# Nanobody variants against mannose-6-phosphate isomerase

The target is mannose-6-phosphate isomerase from Methanopyri: MTVSAEGERGPCGRVRELYSNDKVSVAEVSVRGEGEEHYHRRTFEVYYVIDGRGKVVLNGRPVDVGPGDVVAIEPGTRHKVIGNLRMLVVCIPPFDPEDVYRV

The starting nanobody, numbered sequentially along its chain: EVKLVESGGGLVQPGGSLRLSCAASGGTADKDNMGWYRQTPGKQRDLVADISDVGNTNYGDSVKGRFTISRDNTKNTVYLQMNSLKPEDTAVYYCARTLFKRIRRGYAVRLYWGQGTQVTVSS

Predicted starting complex, target first:
Amino acid sequence: MTVSAEGERGPCGRVRELYSNDKVSVAEVSVRGEGEEHYHRRTFEVYYVIDGRGKVVLNGRPVDVGPGDVVAIEPGTRHKVIGNLRMLVVCIPPFDPEDVYRV
Amino acid sequence: EVKLVESGGGLVQPGGSLRLSCAASGGTADKDNMGWYRQTPGKQRDLVADISDVGNTNYGDSVKGRFTISRDNTKNTVYLQMNSLKPEDTAVYYCARTLFKRIRRGYAVRLYWGQGTQVTVSS
């Protein structure tokens, strides 16, 4: 899958996929403002904040994040991102648009 | 190992009341949320209500004013008082617990579910 330099929109903001195989995907995600709240039934996600500040809201509870912070999110956890953030997002198994459930 | 033990479901007439309980045991965490979701066949689980360890609550729009969530932190137990029940409240109700474990930088967040308890509102 080829991703443009500016990336594609996704539920968390603009998404630029960096790597994917049959086990894992890694994307760079940029959020400006408020992303859409969603959850995955199968996908485990790890966020690593590259730059910026904001909040990750997890089942309605916000946690503050800034550069170098990690948030590991088990399947089923409703989540959204708020702020101006650039992050790596690791998905195991790989990101699947069919495994995105909006709230 | 986190365990969630639910009770209080059953059959009730429209306009009636039920009180759900969910006792949590196990797991270590710095913070948690506990609450209730409900599911009808073919649909995703919808938030009914949740409450944080410090008492902050959230309610789904369809239950505001009729349902009240509370918790006893000494027993790690959450309660859902369900009043003025309607047929559309019929669903399987799941207890859920979200643990926020502090890691070196950030949090690991893990969600646990109970087995579910049937609530049926019918004449």
């Amino acid at each position: 899958m080829t991703v443009s330099a500016e990336g594609e929109r996704g539920p968390c903001g603009r998404v630029r996929e960096l790597y994917s195989n049959d086990k894992v995907s890694v994307a760079e995600v940029s959020v400006r403002g408020e992303g859409e709240e969603h959850y995955h039934r199968r996908t485990f996600e790890v966020y690593y904040v590259i730059d910026g500040r904001g909040k990750v809201v997890l089942n309605g509870r916000p946690v503050d994040v800034g550069p170098g912070d990690v948030v590991a999110i088990e399947p089923g956890t409703r989540h959204k991102v708020i702020g101006n953030l650039r992050m790596l997002v690791v998905c195991i198994p790989p990101f699947d648009p069919e495994d995105v459930y909006r709230v | 190992e986190v365990k969630l033990v639910e009770s209080g479901g059953g059959l009730v007439q429209p306009g009636g009341s039920l009180r759900l309980s969910c006792a949590a045991s196990g797991g270590t965490a710095d913070k948690d949320n506990m609450g209730w979701y409900r599911q009808t066949p073919g649909k995703q689980r919808d938030l009914v209500a949740d409450i944080s360890d410090v008492g902050n609550t959230n309610y789904g729009d369809s239950v505001k004013g009729r349902f009240t969530i509370s918790r006893d932190n000494t027993k790690n137990t959450v309660y859902l008082q369900m009043n003025s029940l309607k047929p559309e409240d019929t669903a399987v109700y799941y207890c859920a617990r979200t643990l926020f474990k502090r890691i070196r930088r950030g949090y690991a967040v893990r969600l646990y579910w109970g087995q579910g308890t049937q609530v049926t509102v019918s004449s």

All structures and outcomes here are computed predictions, and none is measured in an assay.

## N33V and D53N

What happens with N33V in the binder's CDR1 and D53N in CDR2? The variant comes out behind in the prediction, so the starting design remains the template, the best so far. Binder N33 hydrogen-bonds to target R61 and the backbone of target N59, while D53 forms a salt bridge with R61. The variant has no reliable pose, but losing that charge pair is a plausible cost.

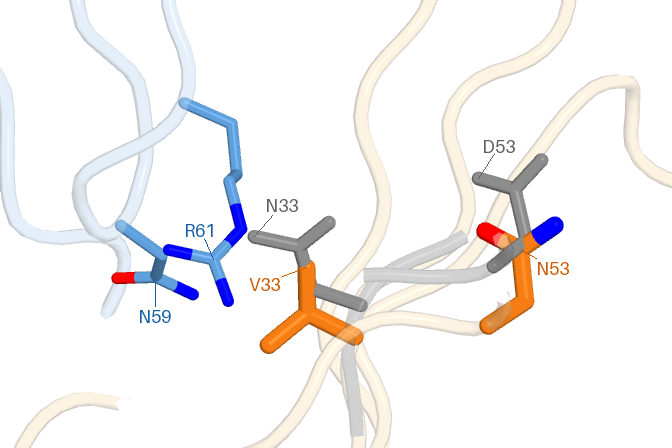
N33V and D53N near target N59 and R61, with old side chains gray, new ones orange and target residues blue. Each close-up shows one of several predicted models, with close polar atoms joined by dashes; the discussion ignores those that don't recur across predictions.

## S52D and T98H

How do S52D in CDR2 and T98H in CDR3 fare? They are computed to be unfavorable. In the template, S52 grazes target R61 and T98 hydrogen-bonds to target N59. The new contacts are uncertain, though a histidine ring may not fit where the small threonine does.

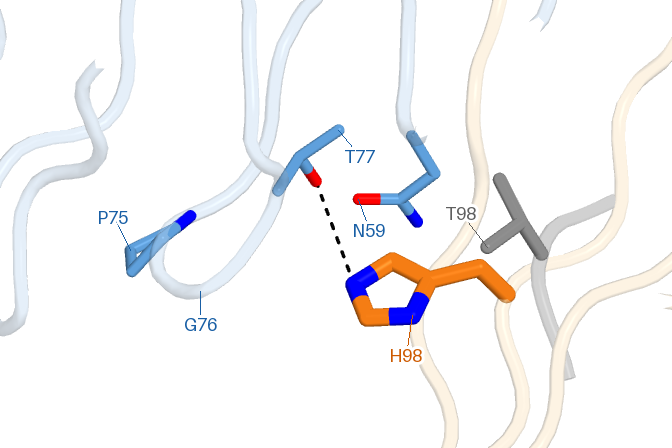
T98H beside target N59, G76 and T77.

## F100G and G106A

What about F100G with G106A, both in CDR3? This variant is inferior to the template by the score. Binder F100 rests against target L58, R61 and V63, while G106 only brushes target V70. No dependable pose emerges, but glycine has no side chain to replace the ring's packing.

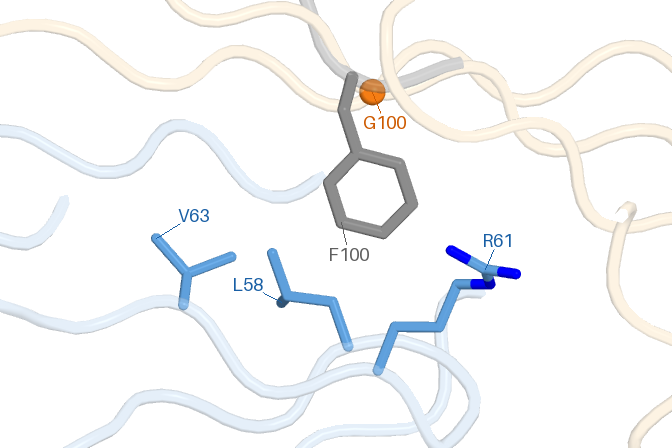
F100G with target L58, R61 and V63.

## N33Q and T98K

Where do N33Q and T98K leave the binder? It falls behind the template in the prediction. Both original residues hydrogen-bond to target N59 through short side chains. Longer ones might overshoot, and lysine could bring positive charge near target R61, although the variant's placement is too uncertain to tell.

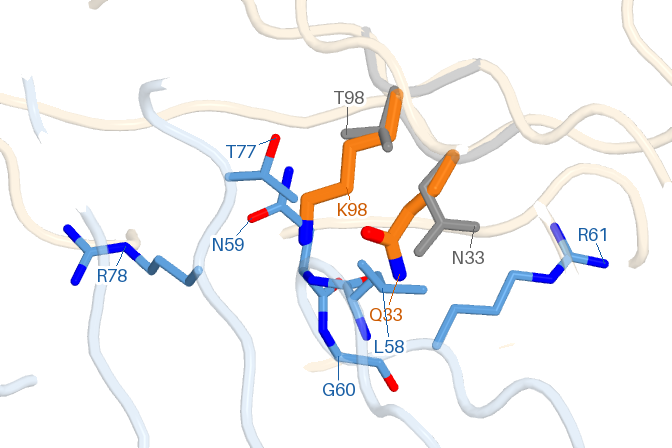
N33Q and T98K laid onto the template's pose, near target N59 and R61.

## R105S and L111F

What follows from R105S and L111F in CDR3? The pair is computed to be unfavorable. Binder R105 forms a salt bridge with target D69 and hydrogen-bonds to the backbone of P67 and G68, while L111 lies against target G76. Serine lacks arginine's charge and reach, a likely cost, though the new interface is unresolved.

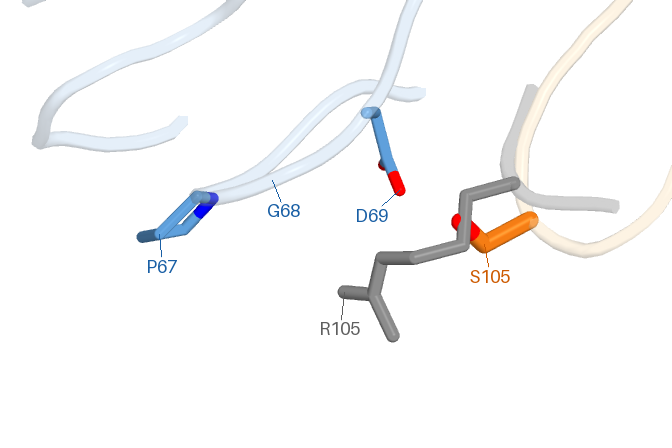
R105S overlaid on the template's pose, with target P67, G68 and D69.

## I103P and R110Y

How does CDR3 take I103P and R110Y? By the score, the variant is inferior. The template's I103 contacts target V70, and its R110 pairs with the negative charge of target E74. Tyrosine cannot keep that salt bridge and proline may distort the loop, but there is no trustworthy pose to check.

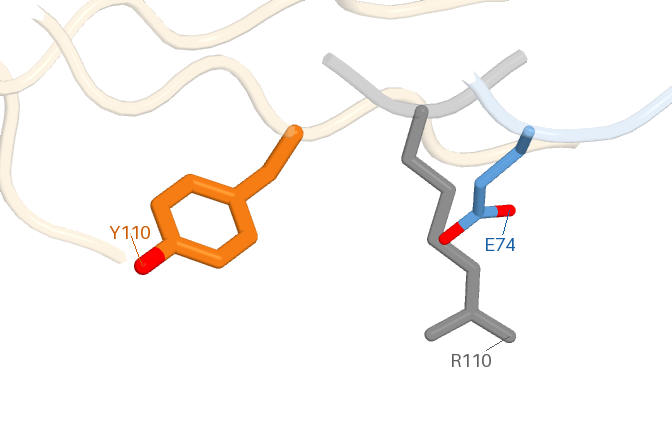
R110Y beside target E74.

## N33G and V109I

And if N33G accompanies V109I in CDR3? The variant comes out behind in the prediction. Glycine removes the side chain that reaches target N59 and R61. Binder V109 touches target L58 while its backbone pairs with target A72 and E74, so isoleucine could crowd a close fit. With the pose in doubt, either mutation may be responsible.

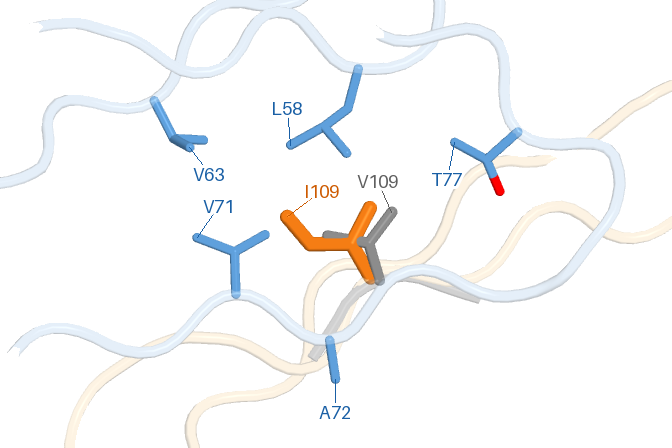
V109I laid onto the template's pose, near target L58, A72 and T77.

## K31I and V109I

What does V109I do alongside K31I in CDR1? Together they are computed to be unfavorable. Binder K31 holds a positive charge close to target R61, so removing it should relieve repulsion. Either isoleucine may fit poorly enough to outweigh that relief, but neither can be placed reliably.

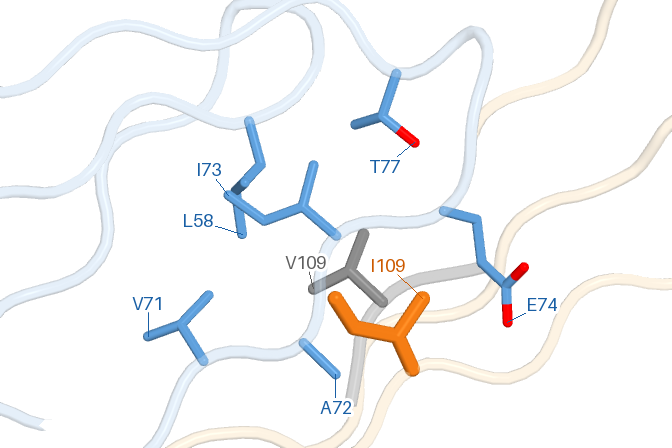
V109I among target L58, A72, E74 and T77.

## N33Q and L111H

How do N33Q and L111H compare with the template? They are inferior by the score. Glutamine lengthens the amide that meets target N59 and R61, and histidine replaces the leucine on target G76 with a polar ring. Either could disturb the fit, and the uncertain pose does not separate them.

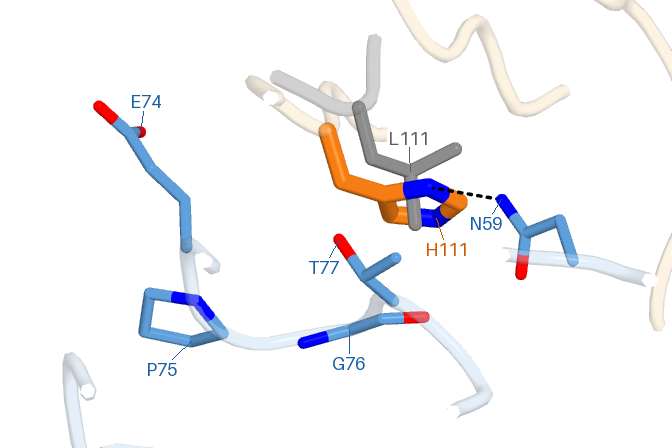
L111H near target P75, G76 and T77.

## A108M and V109T

What comes of the CDR3 neighbors A108M and V109T? The variant is about level in the prediction, and the template stays. Binder residue 108 only skims target A72 in either form. T109 gives up packing against target L58 but hydrogen-bonds to target T77 and the E74 backbone.

Elsewhere, binder N33 loses its hydrogen bond to target R61 and settles against N59, while framework Y37 and Q44 gain contacts with target G76 and R41, respectively. The gains and losses seem to cancel.

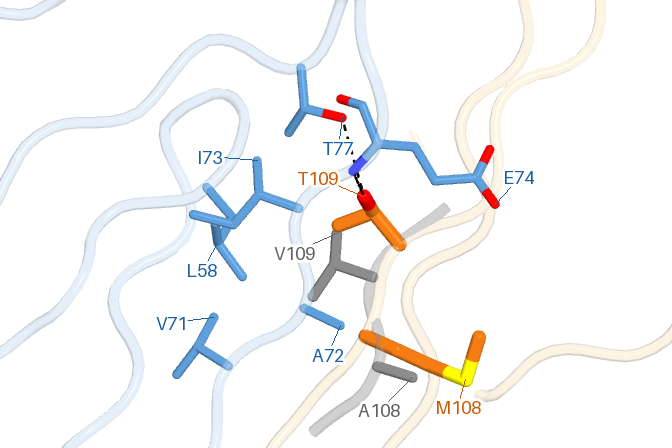
A108M and V109T with target L58, A72, E74 and T77.

## K31Q and A108W

Which way do K31Q and A108W move the design? It comes out behind in the prediction. Glutamine removes the like charge beside target R61, but tryptophan adds a large, rigid ring where alanine hardly meets target A72. That ring may be harder to accommodate than flexible methionine, though its position is unclear.

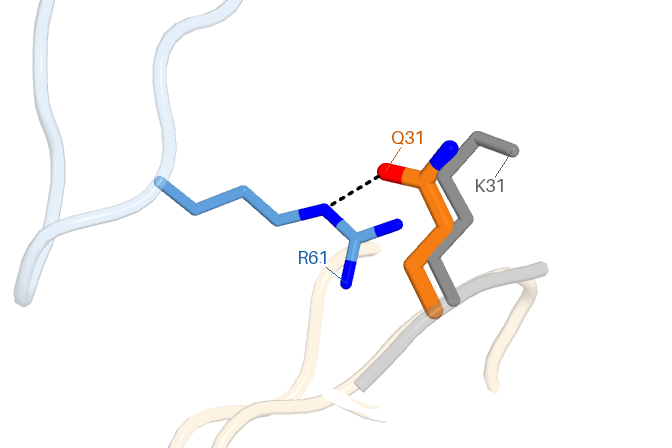
K31Q beside target R61.

## F100Y and R105Q

What is the effect of F100Y with R105Q? It is computed to be unfavorable. Tyrosine adds a hydroxyl at a position facing the nonpolar target L58 and V63, and glutamine cannot form the salt bridge to target D69. Without a credible pose, both remain possible causes.

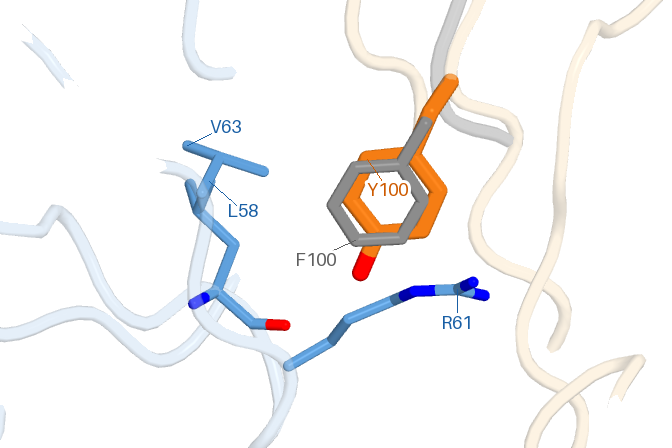
F100Y overlaid on the template's pose, with target L58, R61 and V63.

## N33K and D53Y

How does the binder respond to N33K and D53Y? The result is inferior by the score. Both positions face target R61 in the template, and the mutations add a positive charge while removing a negative one. Repulsion is a reasonable inference, although the prediction settles on no firm arrangement.

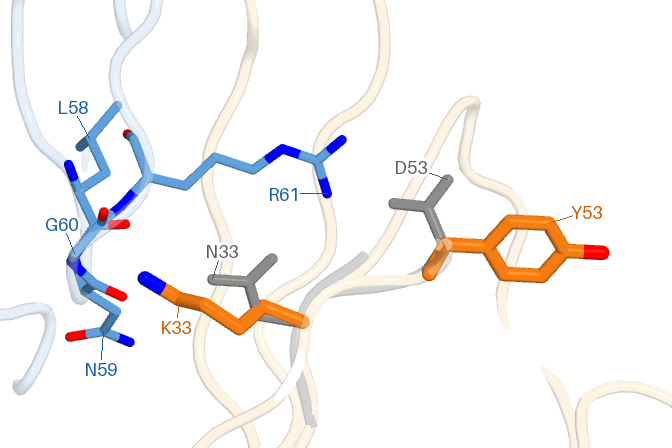
N33K and D53Y laid onto the template's pose, near target N59 and R61.

## K31Y and V109S

Where does K31Y with V109S land? It lands behind the template in the prediction. Tyrosine removes the charge next to target R61 but is bulky, and serine offers target L58 less nonpolar surface than valine does. These are tentative explanations, since the new contacts cannot be assigned.

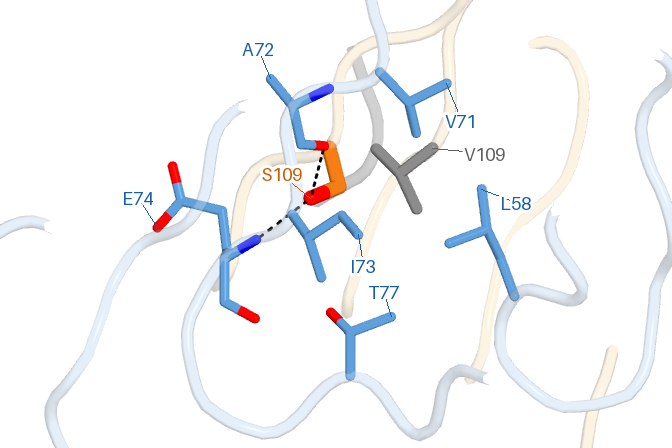
V109S near target L58, A72 and T77.

## N33D and L111S

What should we expect from N33D and L111S? The combination is computed to be unfavorable. Aspartate might attract target R61, but it lacks asparagine's donor for the hydrogen bond to the target N59 backbone. Serine probably covers target G76 less well than leucine, though the modelled complex is too uncertain to show it.

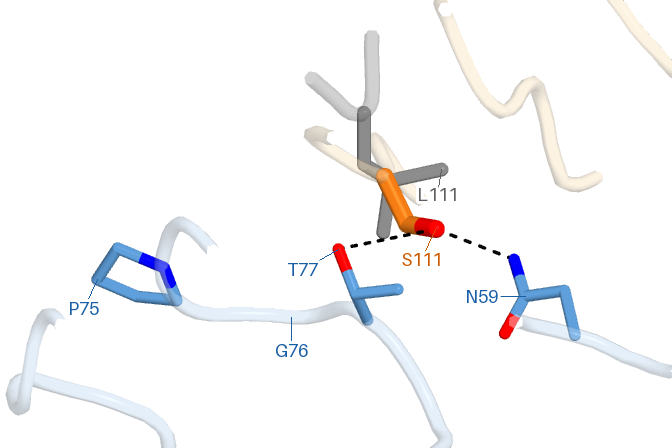
L111S beside target P75, G76 and T77.

## K31S and N33V

How do K31S and N33V fare together in CDR1? The variant comes out ahead in the prediction and becomes the template. S31 barely reaches target R61, and the like charge is gone. V33 still lies against R61, although the asparagine's hydrogen bonds are lost, as is the one from binder D32's backbone to R61. Framework Q44 gains packing against target R41.

Relieving repulsion without adding bulk may outweigh the lost bonds, but neither mutation is tested alone. N33V comes out behind when paired with D53N, so its partner matters.

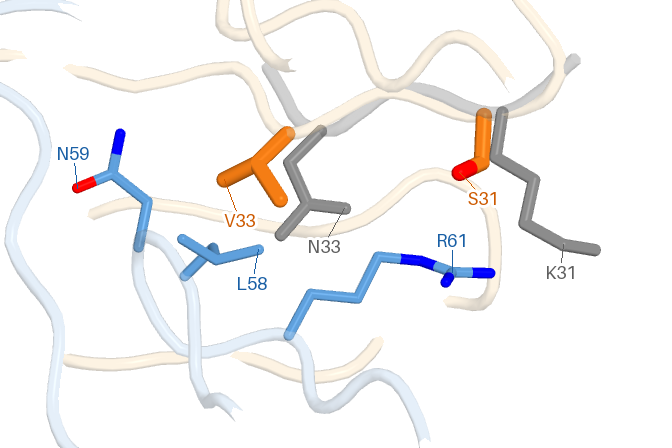
K31S and N33V with target L58, N59 and R61.

## F100I and L111M

What do F100I and L111M make of this template? The variant is far superior by the score, and both mutations are carried forward. I100 keeps contact with target L58 and R61 while letting go of V63. M111 extends over target T77 as well as G76, and binder V54 now meets target R61.

A compact branched side chain and a flexible nonpolar one may let the surfaces fit more closely, though the credit belongs to the pair.

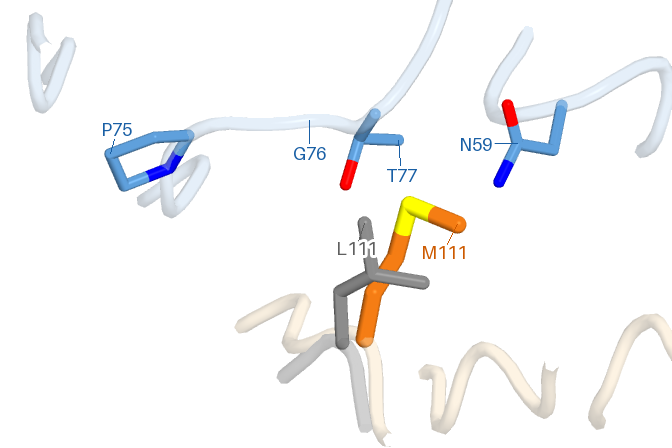
L111M near target P75, G76 and T77.

## S31N and R110G

What happens with S31N and R110G? The variant comes out far behind in the prediction, and the template is kept. N31 gains packing and a hydrogen bond with target R61, but binder V33, S52 and V54 all lose their packing there. G110 forfeits the salt bridge and nearly all contact with target E74. These losses appear to outweigh the gains, which include binder T98 resting against target N59.

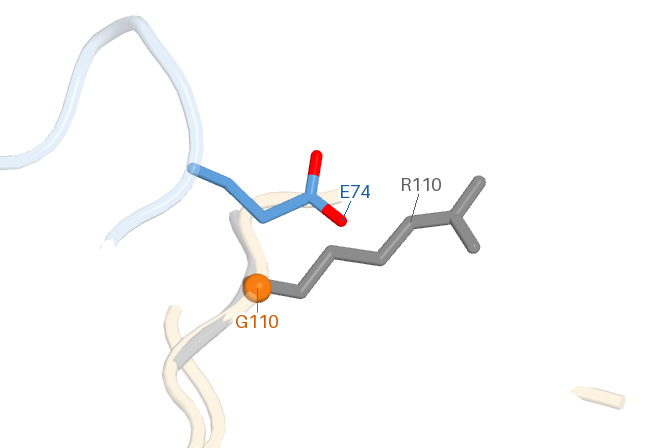
R110G beside target E74.

## S31Y and Y107G

How about S31Y with Y107G in CDR3? The pair is computed to be strongly unfavorable and is not kept. In the template, Y107 covers target V63 while its backbone pairs with target V70 and A72. Glycine removes the ring and may loosen that pairing, and Y31 may crowd target R61. No reliable pose distinguishes these effects.

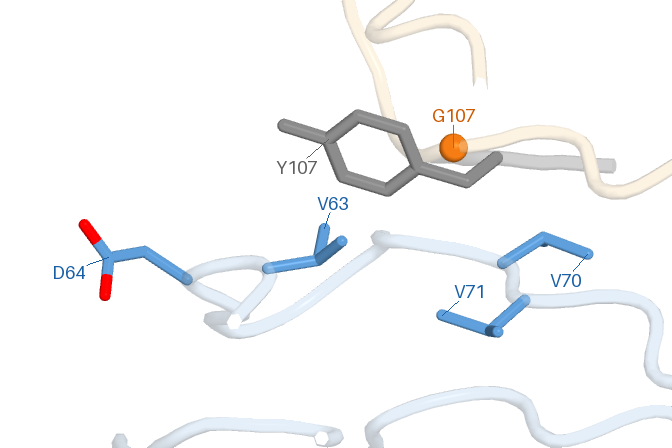
Y107G with target V63, D64, V70 and V71.

## What the target asks of a binder

The best design carries K31S, N33V, F100I and L111M: EVKLVESGGGLVQPGGSLRLSCAASGGTADSDVMGWYRQTPGKQRDLVADISDVGNTNYGDSVKGRFTISRDNTKNTVYLQMNSLKPEDTAVYYCARTLIKRIRRGYAVRMYWGQGTQVTVSS

It comes out far ahead of the start in the prediction, and its interface is modelled with moderate confidence.

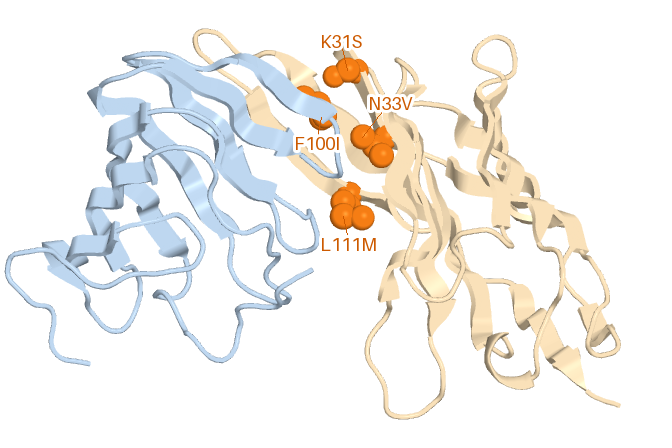
The whole final complex, with the target pale blue, the binder pale orange and side chains that differ from the start as orange spheres.

The predictions favor a CDR3 whose backbone, at R105, Y107 and V109, pairs with target V70 and A72 in a strand and E74 just beyond it. Binder R105 and R110 supply positive charges for target D69 and E74. Medium-sized nonpolar side chains fill in around them: I100 and V109 on target L58, I103 on target V70, and M111 on target G76 and T77.

Around target R61, they favor a small neutral residue at binder position 31, valines at 33 and 54, and a negative charge at 53. Binder T98 keeps its hydrogen bond to target N59, while binder Y37 and D50 engage target R78 and Q44 bonds to target Y39.

Because every variant pairs two mutations, advice on single positions is an inference. With that limit, the predictions argue against positive charge or bulk at binder positions 31 and 33, against giving up the salt bridges, and against glycine in place of the CDR3 side chains that contact the target.